# Nanobody replacements at the interface with an ACT domain-containing protein

The target is an ACT domain-containing protein from unclassified Chloroflexota.

Target sequence: MEQTKEFALTLEDRPGTLAKLTDAIAKAGINIEGYCAVPGKDGKGTFRVVTSDPATTKKALESAGFKVQEERDVAVIDADDRPGFLAQILRRLADNELNVGPTYSITQNRIAIGADDFSKLRETLQEVTPTARRK

Starting nanobody (VHH), numbered sequentially: QVQLQESGGGLVQAGGSLRLSCVASGRTSGLYRMVWFRQAPGKERKFVAAINGNRPYYAESVKGRFTISRDNAKNTVHLQMNSLKPEDTAVYYCHSPERRRFREYWGKGTQVTVSS

A model of the two together, with the target as the first chain:
Amino acid sequence: MEQTKEFALTLEDRPGTLAKLTDAIAKAGINIEGYCAVPGKDGKGTFRVVTSDPATTKKALESAGFKVQEERDVAVIDADDRPGFLAQILRRLADNELNVGPTYSITQNRIAIGADDFSKLRETLQEVTPTARRK
Amino acid sequence: QVQLQESGGGLVQAGGSLRLSCVASGRTSGLYRMVWFRQAPGKERKFVAAINGNRPYYAESVKGRFTISRDNAKNTVHLQMNSLKPEDTAVYYCHSPERRRFREYWGKGTQVTVSS
């Protein structure tokens, strides 16, 4: 289990906005590892992104005129491509009373997971990852 | 654990050249991407150039004037800065992200001053 930063941005919901944002990241040689874009209200939407180089990403976005609204720690786990893998993980998190935030697949068969209590999230995930110690 | 050390900064006249170096030491296996940033007085750090493996990337403001390169045998990345301008005056920092562990390494910086 690893951890990284997720950046969240509120963007104008119009043609070209995401292309400009992702171009800024690409021009700095950064891989986007995962993202989600959700339309919102009043012509705006939310874009969340995890990249291979968080420090450069933040500065590239700011230099391109974007405002990073939120930075969050997220856990990164290896996924097992089998039925029920995600359900098993999410049940363990629920049994530990963790409120899961935005969660999505990322590159190289991994999953990014956020929660309200990151320390407890890390501890719980270390128990259920393929390489974690078992009781 | 990785340590980054920059060198090669100094005072140079406009139109001149400098060559910066960044030496990586410690557990350097797996460092794929090396990045140069710069920070002018009173300003935020800004991206200058990066090298992923052997593939370079440049900020528009330095494209054609700066060249990033690496010597993997010495764990060293170079920034050749030609046709320097006063606006290139800054502290230059070396940075490397460790993708697998998502760790960020930074050097202490080296001062570049370009006089007109």
């Amino acid at each position: 289990m690893e951890q990284t930063k997720e950046f969240a941005l509120t963007l104008e919901d119009r043609p070209g906005t995401l292309a400009k944002l992702t171009d800024a990241i690409a021009k700095a040689g950064i891989n986007i590892e995962g993202y989600c874009a959700v339309p919102g209200k009043d012509g705006k939407g939310t874009f969340r992104v995890v990249t291979s180089d968080p420090a450069t990403t933040k500065k590239a976005l700011e230099s391109a005129g974007f405002k990073v609204q939120e930075e969050r720690d997220v856990a990164v786990i290896d996924a097992d491509d089998r039925p029920g893998f995600l359900a098993q993980i999410l049940r363990r998190l629920a049994d530990n009373e963790l409120n899961v935030g935005p969660t999505y697949s990322i590159t190289q068969n991994r999953i990014a997971i956020g929660a309200d209590d990151f320390s407890k999230l890390r501890e719980t995930l270390q128990e259920v990852t393929p390489t974690a110690r078992r009781k | 654990q990785v340590q980054l050390q920059e060198s090669g900064g100094g005072l140079v006249q406009a139109g001149g050249s400098l060559r910066l170096s960044c030496v990586a030491s410690g557990r350097t296996s797996g460092l794929y991407r090396m990045v140069w940033f710069r920070q002018a007085p009173g300003k935020e750090r800004k991206f200058v150039a990066a090298i992923n493996g052997n593939r370079p990337y440049y900020a528009e403001s330095v494209k054609g004037r700066f060249t990033i390169s690496r010597d993997n045998a010495k764990n060293t990345v170079h920034l050749q800065m030609n046709s320097l301008k006063p606006e290139d005056t800054a502290v230059y920092y070396c940075h490397s992200p460790e993708r697998r562990r998502f760790r960020e390494y930074w050097g202490k910086g080296t001062q570049v001053t370009v006089s007109s």

All structures and binding changes here are computed by a model, not measured.

## CDR1 and CDR3

Replacing the binder's Arg33 and Arg99, as R33K+R99G, is a large predicted setback against the starting template. In that template, Arg33 forms a salt bridge with target Asp53 and hydrogen-bonds to the backbone of target Ala28 and Gly29, while Arg99 pairs with target Glu33. Lysine keeps the charge but lacks arginine's forked hydrogen-bonding group, and glycine removes a side chain entirely. The design has no reliable pose, so neither explanation can be checked.

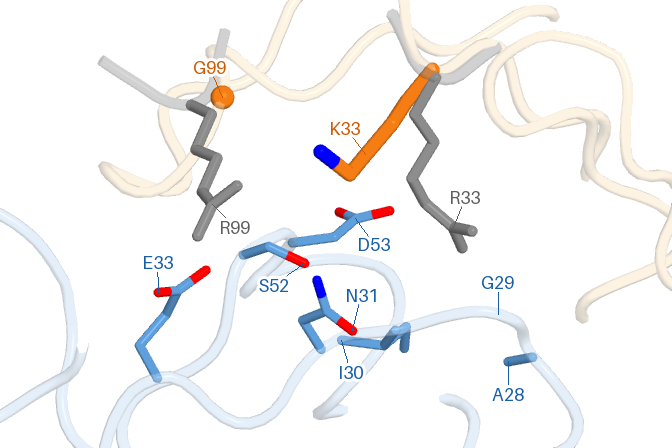
R33K+R99G overlaid on the template pose near target Ala28, Gly29, Glu33 and Asp53, with old side chains gray, new ones orange and target residues blue. The close-ups each come from a single predicted structure, whose polar contacts are dashed; only those that persist from model to model count as bonds in the text.

The model suggests that R99A+R101H leaves affinity about where it was. Ala99 gives up the salt bridge to target Glu33 and rests on target Ser52, but it also removes a positive charge from beside target Arg110. His101 packs against target Glu2, which Arg101 only grazed, and binder Arg100 gains hydrogen bonds to target Gln108 and Arg110. These gains may offset the lost bridge. The template is unchanged.

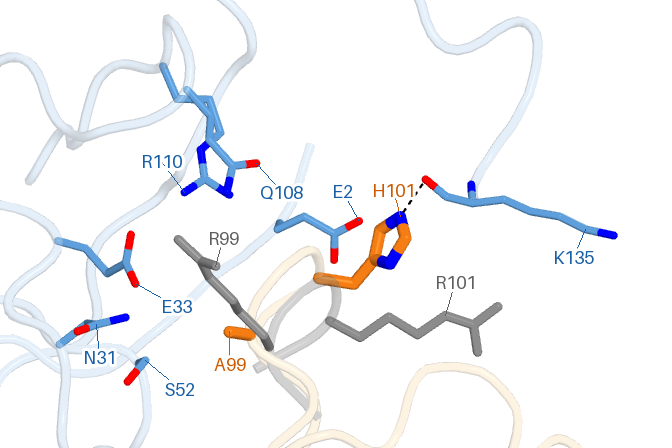
R99A+R101H with target Glu2, Glu33, Ser52, Gln108 and Arg110.

R33P+F102W underperforms the template by a wide margin in the prediction, and no dependable complex emerges. Proline can supply neither the charge nor the hydrogen bonds of Arg33. In CDR3, Phe102 lies against target Gln3, Thr4 and Val76, where the larger tryptophan may fit poorly. Either replacement could be responsible.

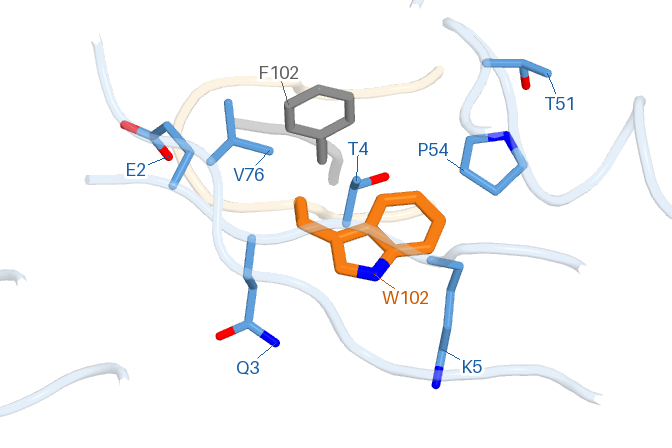
F102W overlaid on the template pose near target Gln3, Thr4 and Val76.

## CDR2 and its neighboring loops

With V35R+Y58K present, the binder's hold is expected to loosen sharply. Val35 in CDR1 only brushes target Asp53 and Thr56, and Tyr58 in CDR2 just reaches target Lys27. With such light contacts and no trustworthy new pose, the cause is unclear. Arginine may crowd the valine's site, and Lys58 could bring like charges together.

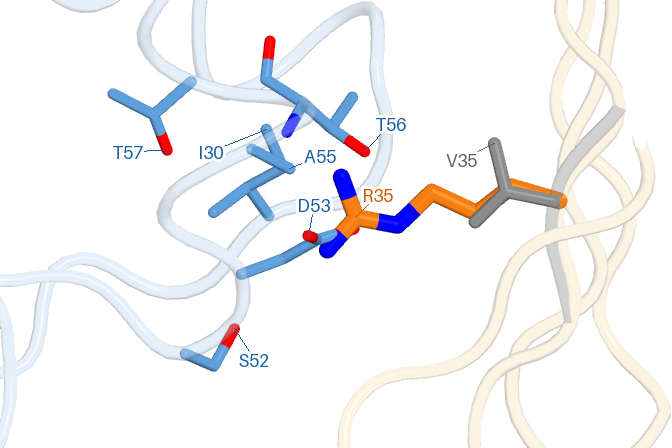
V35R overlaid on the template pose near target Asp53, Ala55 and Thr56.

In this model, V35G+Y57L appears to leave the binder much worse at binding, with no settled placement on the target. Binder Tyr57 normally covers target Ala28 and Gly29 at the end of a helix. These small residues leave a surface that plausibly suits a flat ring better than branched leucine. Removing the Val35 side chain may also weaken the nanobody's own packing.

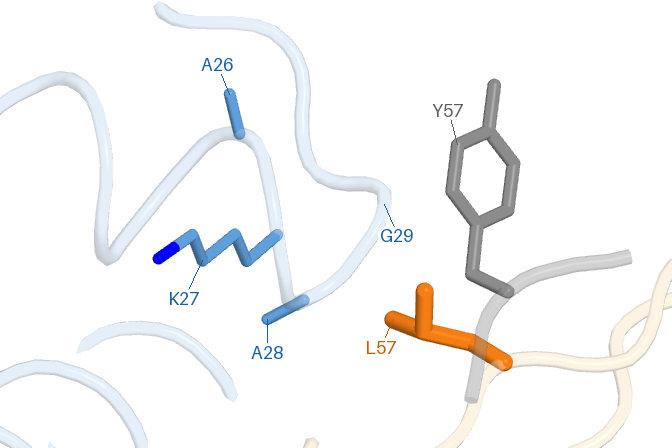
Y57L beside target Ala26, Lys27, Ala28 and Gly29.

N52V+R101N amounts to a severe computed setback and yields no credible pose. Asn52 in CDR2 hydrogen-bonds to the backbone of target Gly29, which a valine side chain cannot do. Arg101 has little contact to lose and has already been replaced without predicted harm, so suspicion leans toward position 52, although the pair does not isolate it.

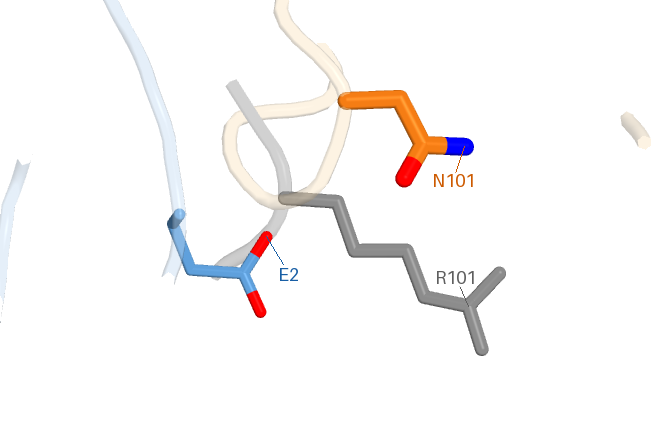
R101N overlaid on the template pose near target Glu2.

The model suggests that N52W+R99Y leaves affinity far lower than before, and it cannot place the binder with confidence. Tryptophan substitutes a bulky ring for the compact amide that bonds to target Gly29. Tyr99 cannot form the salt bridge to target Glu33, but the alanine design did without it, so added bulk or the loss of Asn52 is the likelier cause.

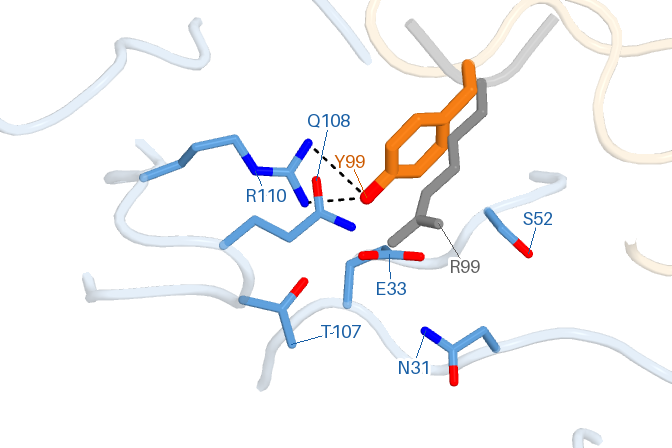
R99Y among target Asn31, Glu33, Ser52 and Arg110.

## The CDR3 loop

P97Y+F102Y roughly matches the template in predicted binding. Pro97 packs only on target Asp53, whereas Tyr97 spreads across target Ser52, Asp53 and Pro54. Tyr102 stays against target Gln3 and Thr4, trading the contact with target Val76 for a hydrogen bond to target Asp73. Meanwhile, binder His95 loses its hydrogen bond to Asp53. The exchanges seem to cancel, and the template is retained.

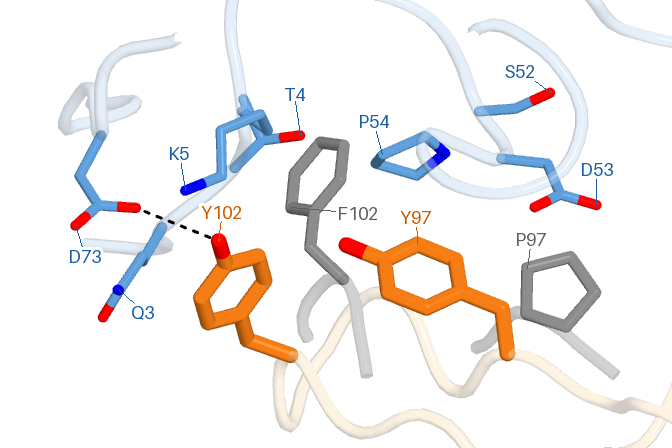
P97Y+F102Y with target Gln3, Thr4, Ser52, Asp53, Pro54 and Asp73.

Given R100H+R101K, the modelled grip on the target weakens greatly, leaving no well-defined complex. Both original arginines sit at the edge of the interface, making only glancing contact around target Glu2. Those contacts do not explain so large a loss. An altered CDR3 conformation is one possibility.

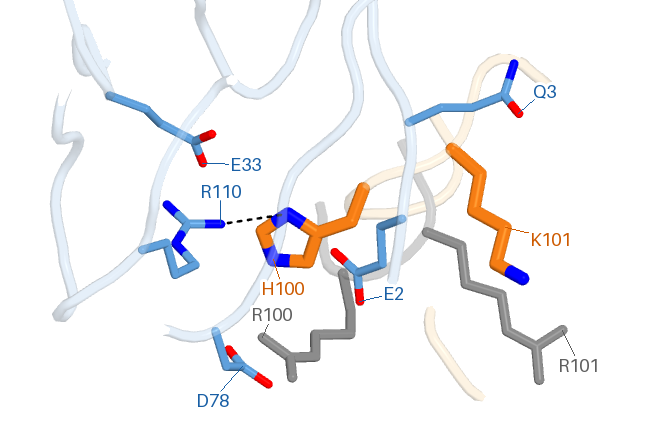
R100H+R101K near target Glu2, Gln3, Glu33 and Arg110.

## Loops facing the target helices

R33Y+E104K appears to make the modelled binder far poorer at binding, and its position becomes uncertain. Tyr33 cannot form a salt bridge with target Asp53. Glu104 in CDR3 packs on target Ala55 and hydrogen-bonds to its backbone near the start of a helix, a site that generally favors acidic side chains over lysine. Both replacements thus disturb polar contacts with the same short stretch of target.

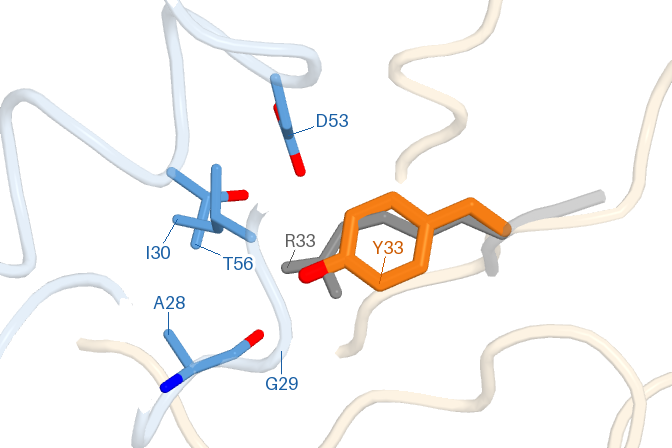
R33Y overlaid on the template pose near target Ala28, Gly29 and Asp53.

For Y57T+R100H, the prediction is a major setback with no convincing pose. Threonine is probably too small to cover target Ala28 and Gly29 as the tyrosine ring does. However, R100H also appears in an earlier design with a large predicted loss, so position 57 cannot take the blame alone.

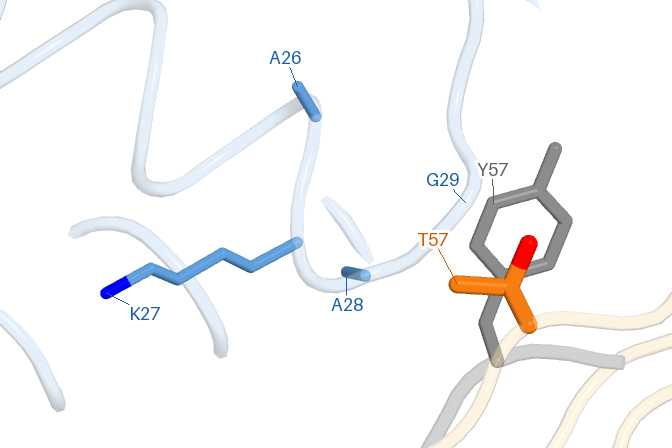
Y57T beside target Ala26, Lys27, Ala28 and Gly29.

The model suggests that Y57F+R101T leaves affinity higher than before, and this design becomes the template. Phe57 keeps the packing on target Ala28 and Gly29, which implies that the tyrosine hydroxyl is dispensable. The short Thr101 packs on target Glu2, improving on arginine's marginal contact. The predicted gain comes even though binder Arg99 loses its salt bridge to target Glu33, and it cannot be assigned to either replacement separately.

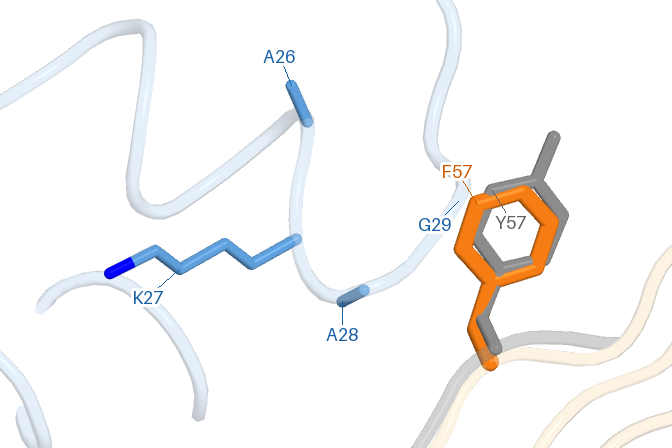
Y57F against target Ala26, Lys27, Ala28 and Gly29.

V35Y+F57V falls far short of the new template in computed binding and lacks a reliable pose. Valine removes the ring over target Ala28 and Gly29, while tyrosine adds considerable bulk where Val35 lightly meets target Asp53 and Thr56. The result fits a need for an aromatic residue at 57, but every replacement of Val35 has also accompanied a large predicted loss.

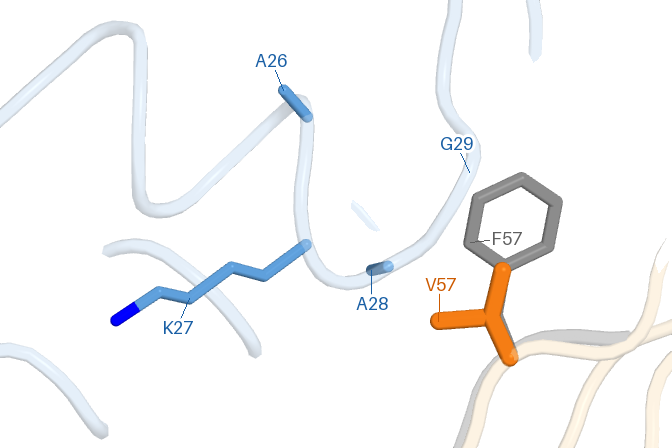
F57V overlaid on the template pose near target Lys27, Ala28 and Gly29.

## Central and outer positions of CDR3 and CDR1

Once P97R+F102D is introduced, the binder's hold is predicted to slacken drastically, and no firm placement remains. Phe102 in this template packs on target Thr4, Val76 and Arg110, and a small, charged aspartate would forfeit that broad nonpolar face. Arg97 could in principle pair with target Asp53, but binder Arg33 already does so. Because Tyr97 was tolerated, charge or shape seems a more plausible problem than the loss of proline itself.

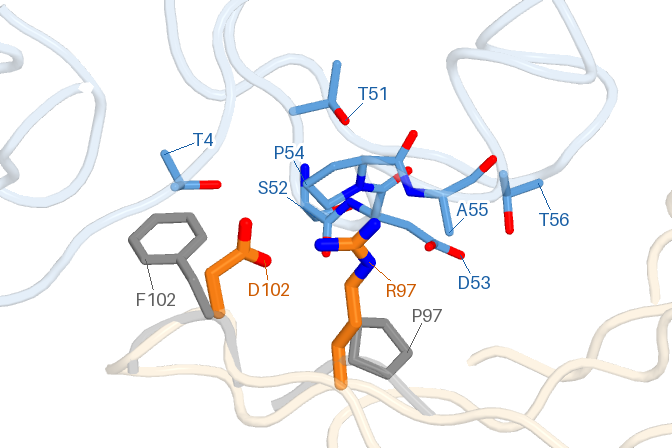
P97R+F102D overlaid on the template pose near target Thr4, Ser52, Asp53 and Pro54.

In this model, R33I+R100K leaves the binder much less able to bind. Here a pose is available: Ile33 only skims target Gly29, Asn31 and Ser52, and the arginine's salt bridge and hydrogen bonds are gone. Binder Glu104 also loses its bond to target Ala55. New hydrogen bonds, from the Lys100 backbone to target Arg110 and from binder Asn52 to target Asn31, apparently do not compensate, nor does extra packing by binder Phe57 and His95. This is the most direct support for Arg33 as an anchor, though position 100 changes too.

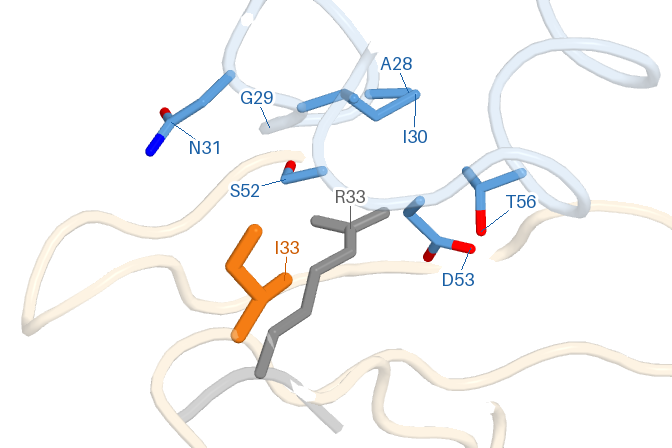
R33I near target Ala28, Gly29, Asn31, Ser52 and Asp53.

L31T+R103K is a predicted improvement and becomes the template. Neither position 31 in CDR1 nor position 103 in CDR3 keeps a steady target contact, before or after replacement. The visible change is at binder Arg99, which packs on target Glu33 and regains its salt bridge. The replacements may act indirectly through loop conformation, but the contacts do not establish how, or which one matters.

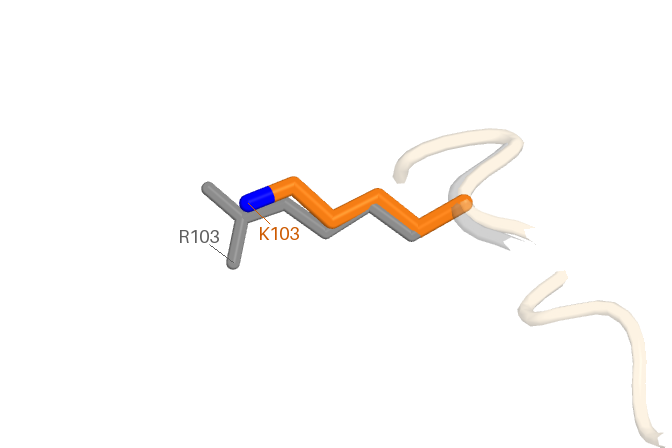
R103K, with no target residue near enough to be drawn.

## The interface as a whole

The best design carries L31T+Y57F+R101T+R103K. It is predicted to bind far better than the starting nanobody, with moderate confidence in the modelled interface.

Final sequence: QVQLQESGGGLVQAGGSLRLSCVASGRTSGTYRMVWFRQAPGKERKFVAAINGNRPFYAESVKGRFTISRDNAKNTVHLQMNSLKPEDTAVYYCHSPERRTFKEYWGKGTQVTVSS

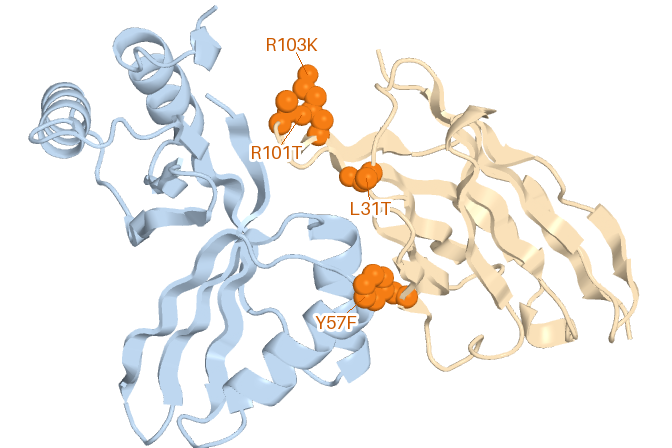
The final complex, with the target pale blue, the binder pale orange and side chains that differ from the start as orange spheres.

The predictions favor a polar core around target Asp53 and the Ala28–Gly29 backbone. Binder Arg33 links the two, supported by hydrogen bonds from Asn52 to Gly29 and from His95 to Asp53. Binder Glu104 bonds to the backbone of target Ala55. In the framework, which was not varied, Phe37, Phe47 and Trp106 pack on the target helices, and Glu44 pairs with target Lys59.

Around this core, the predictions favor flat rings at two binder positions: phenylalanine or tyrosine at 57, over target Ala28 and Gly29, and the same types at 102, beside target Thr4. Position 101 is well served by a short threonine against target Glu2. Position 97 accepts proline or tyrosine, and Arg99 pairs with target Glu33, although alanine is tolerated there in one design. Positions 31 and 103 show that residues without direct contact can still affect the computed result.

The predictions argue against replacing Arg33, Val35, Asn52 or Arg100, removing the ring at 57, reversing the charge at 104, or placing tryptophan or aspartate at 102. Because every design changes two residues, these cautions rest on paired results, and the one for Arg33 has the strongest structural support.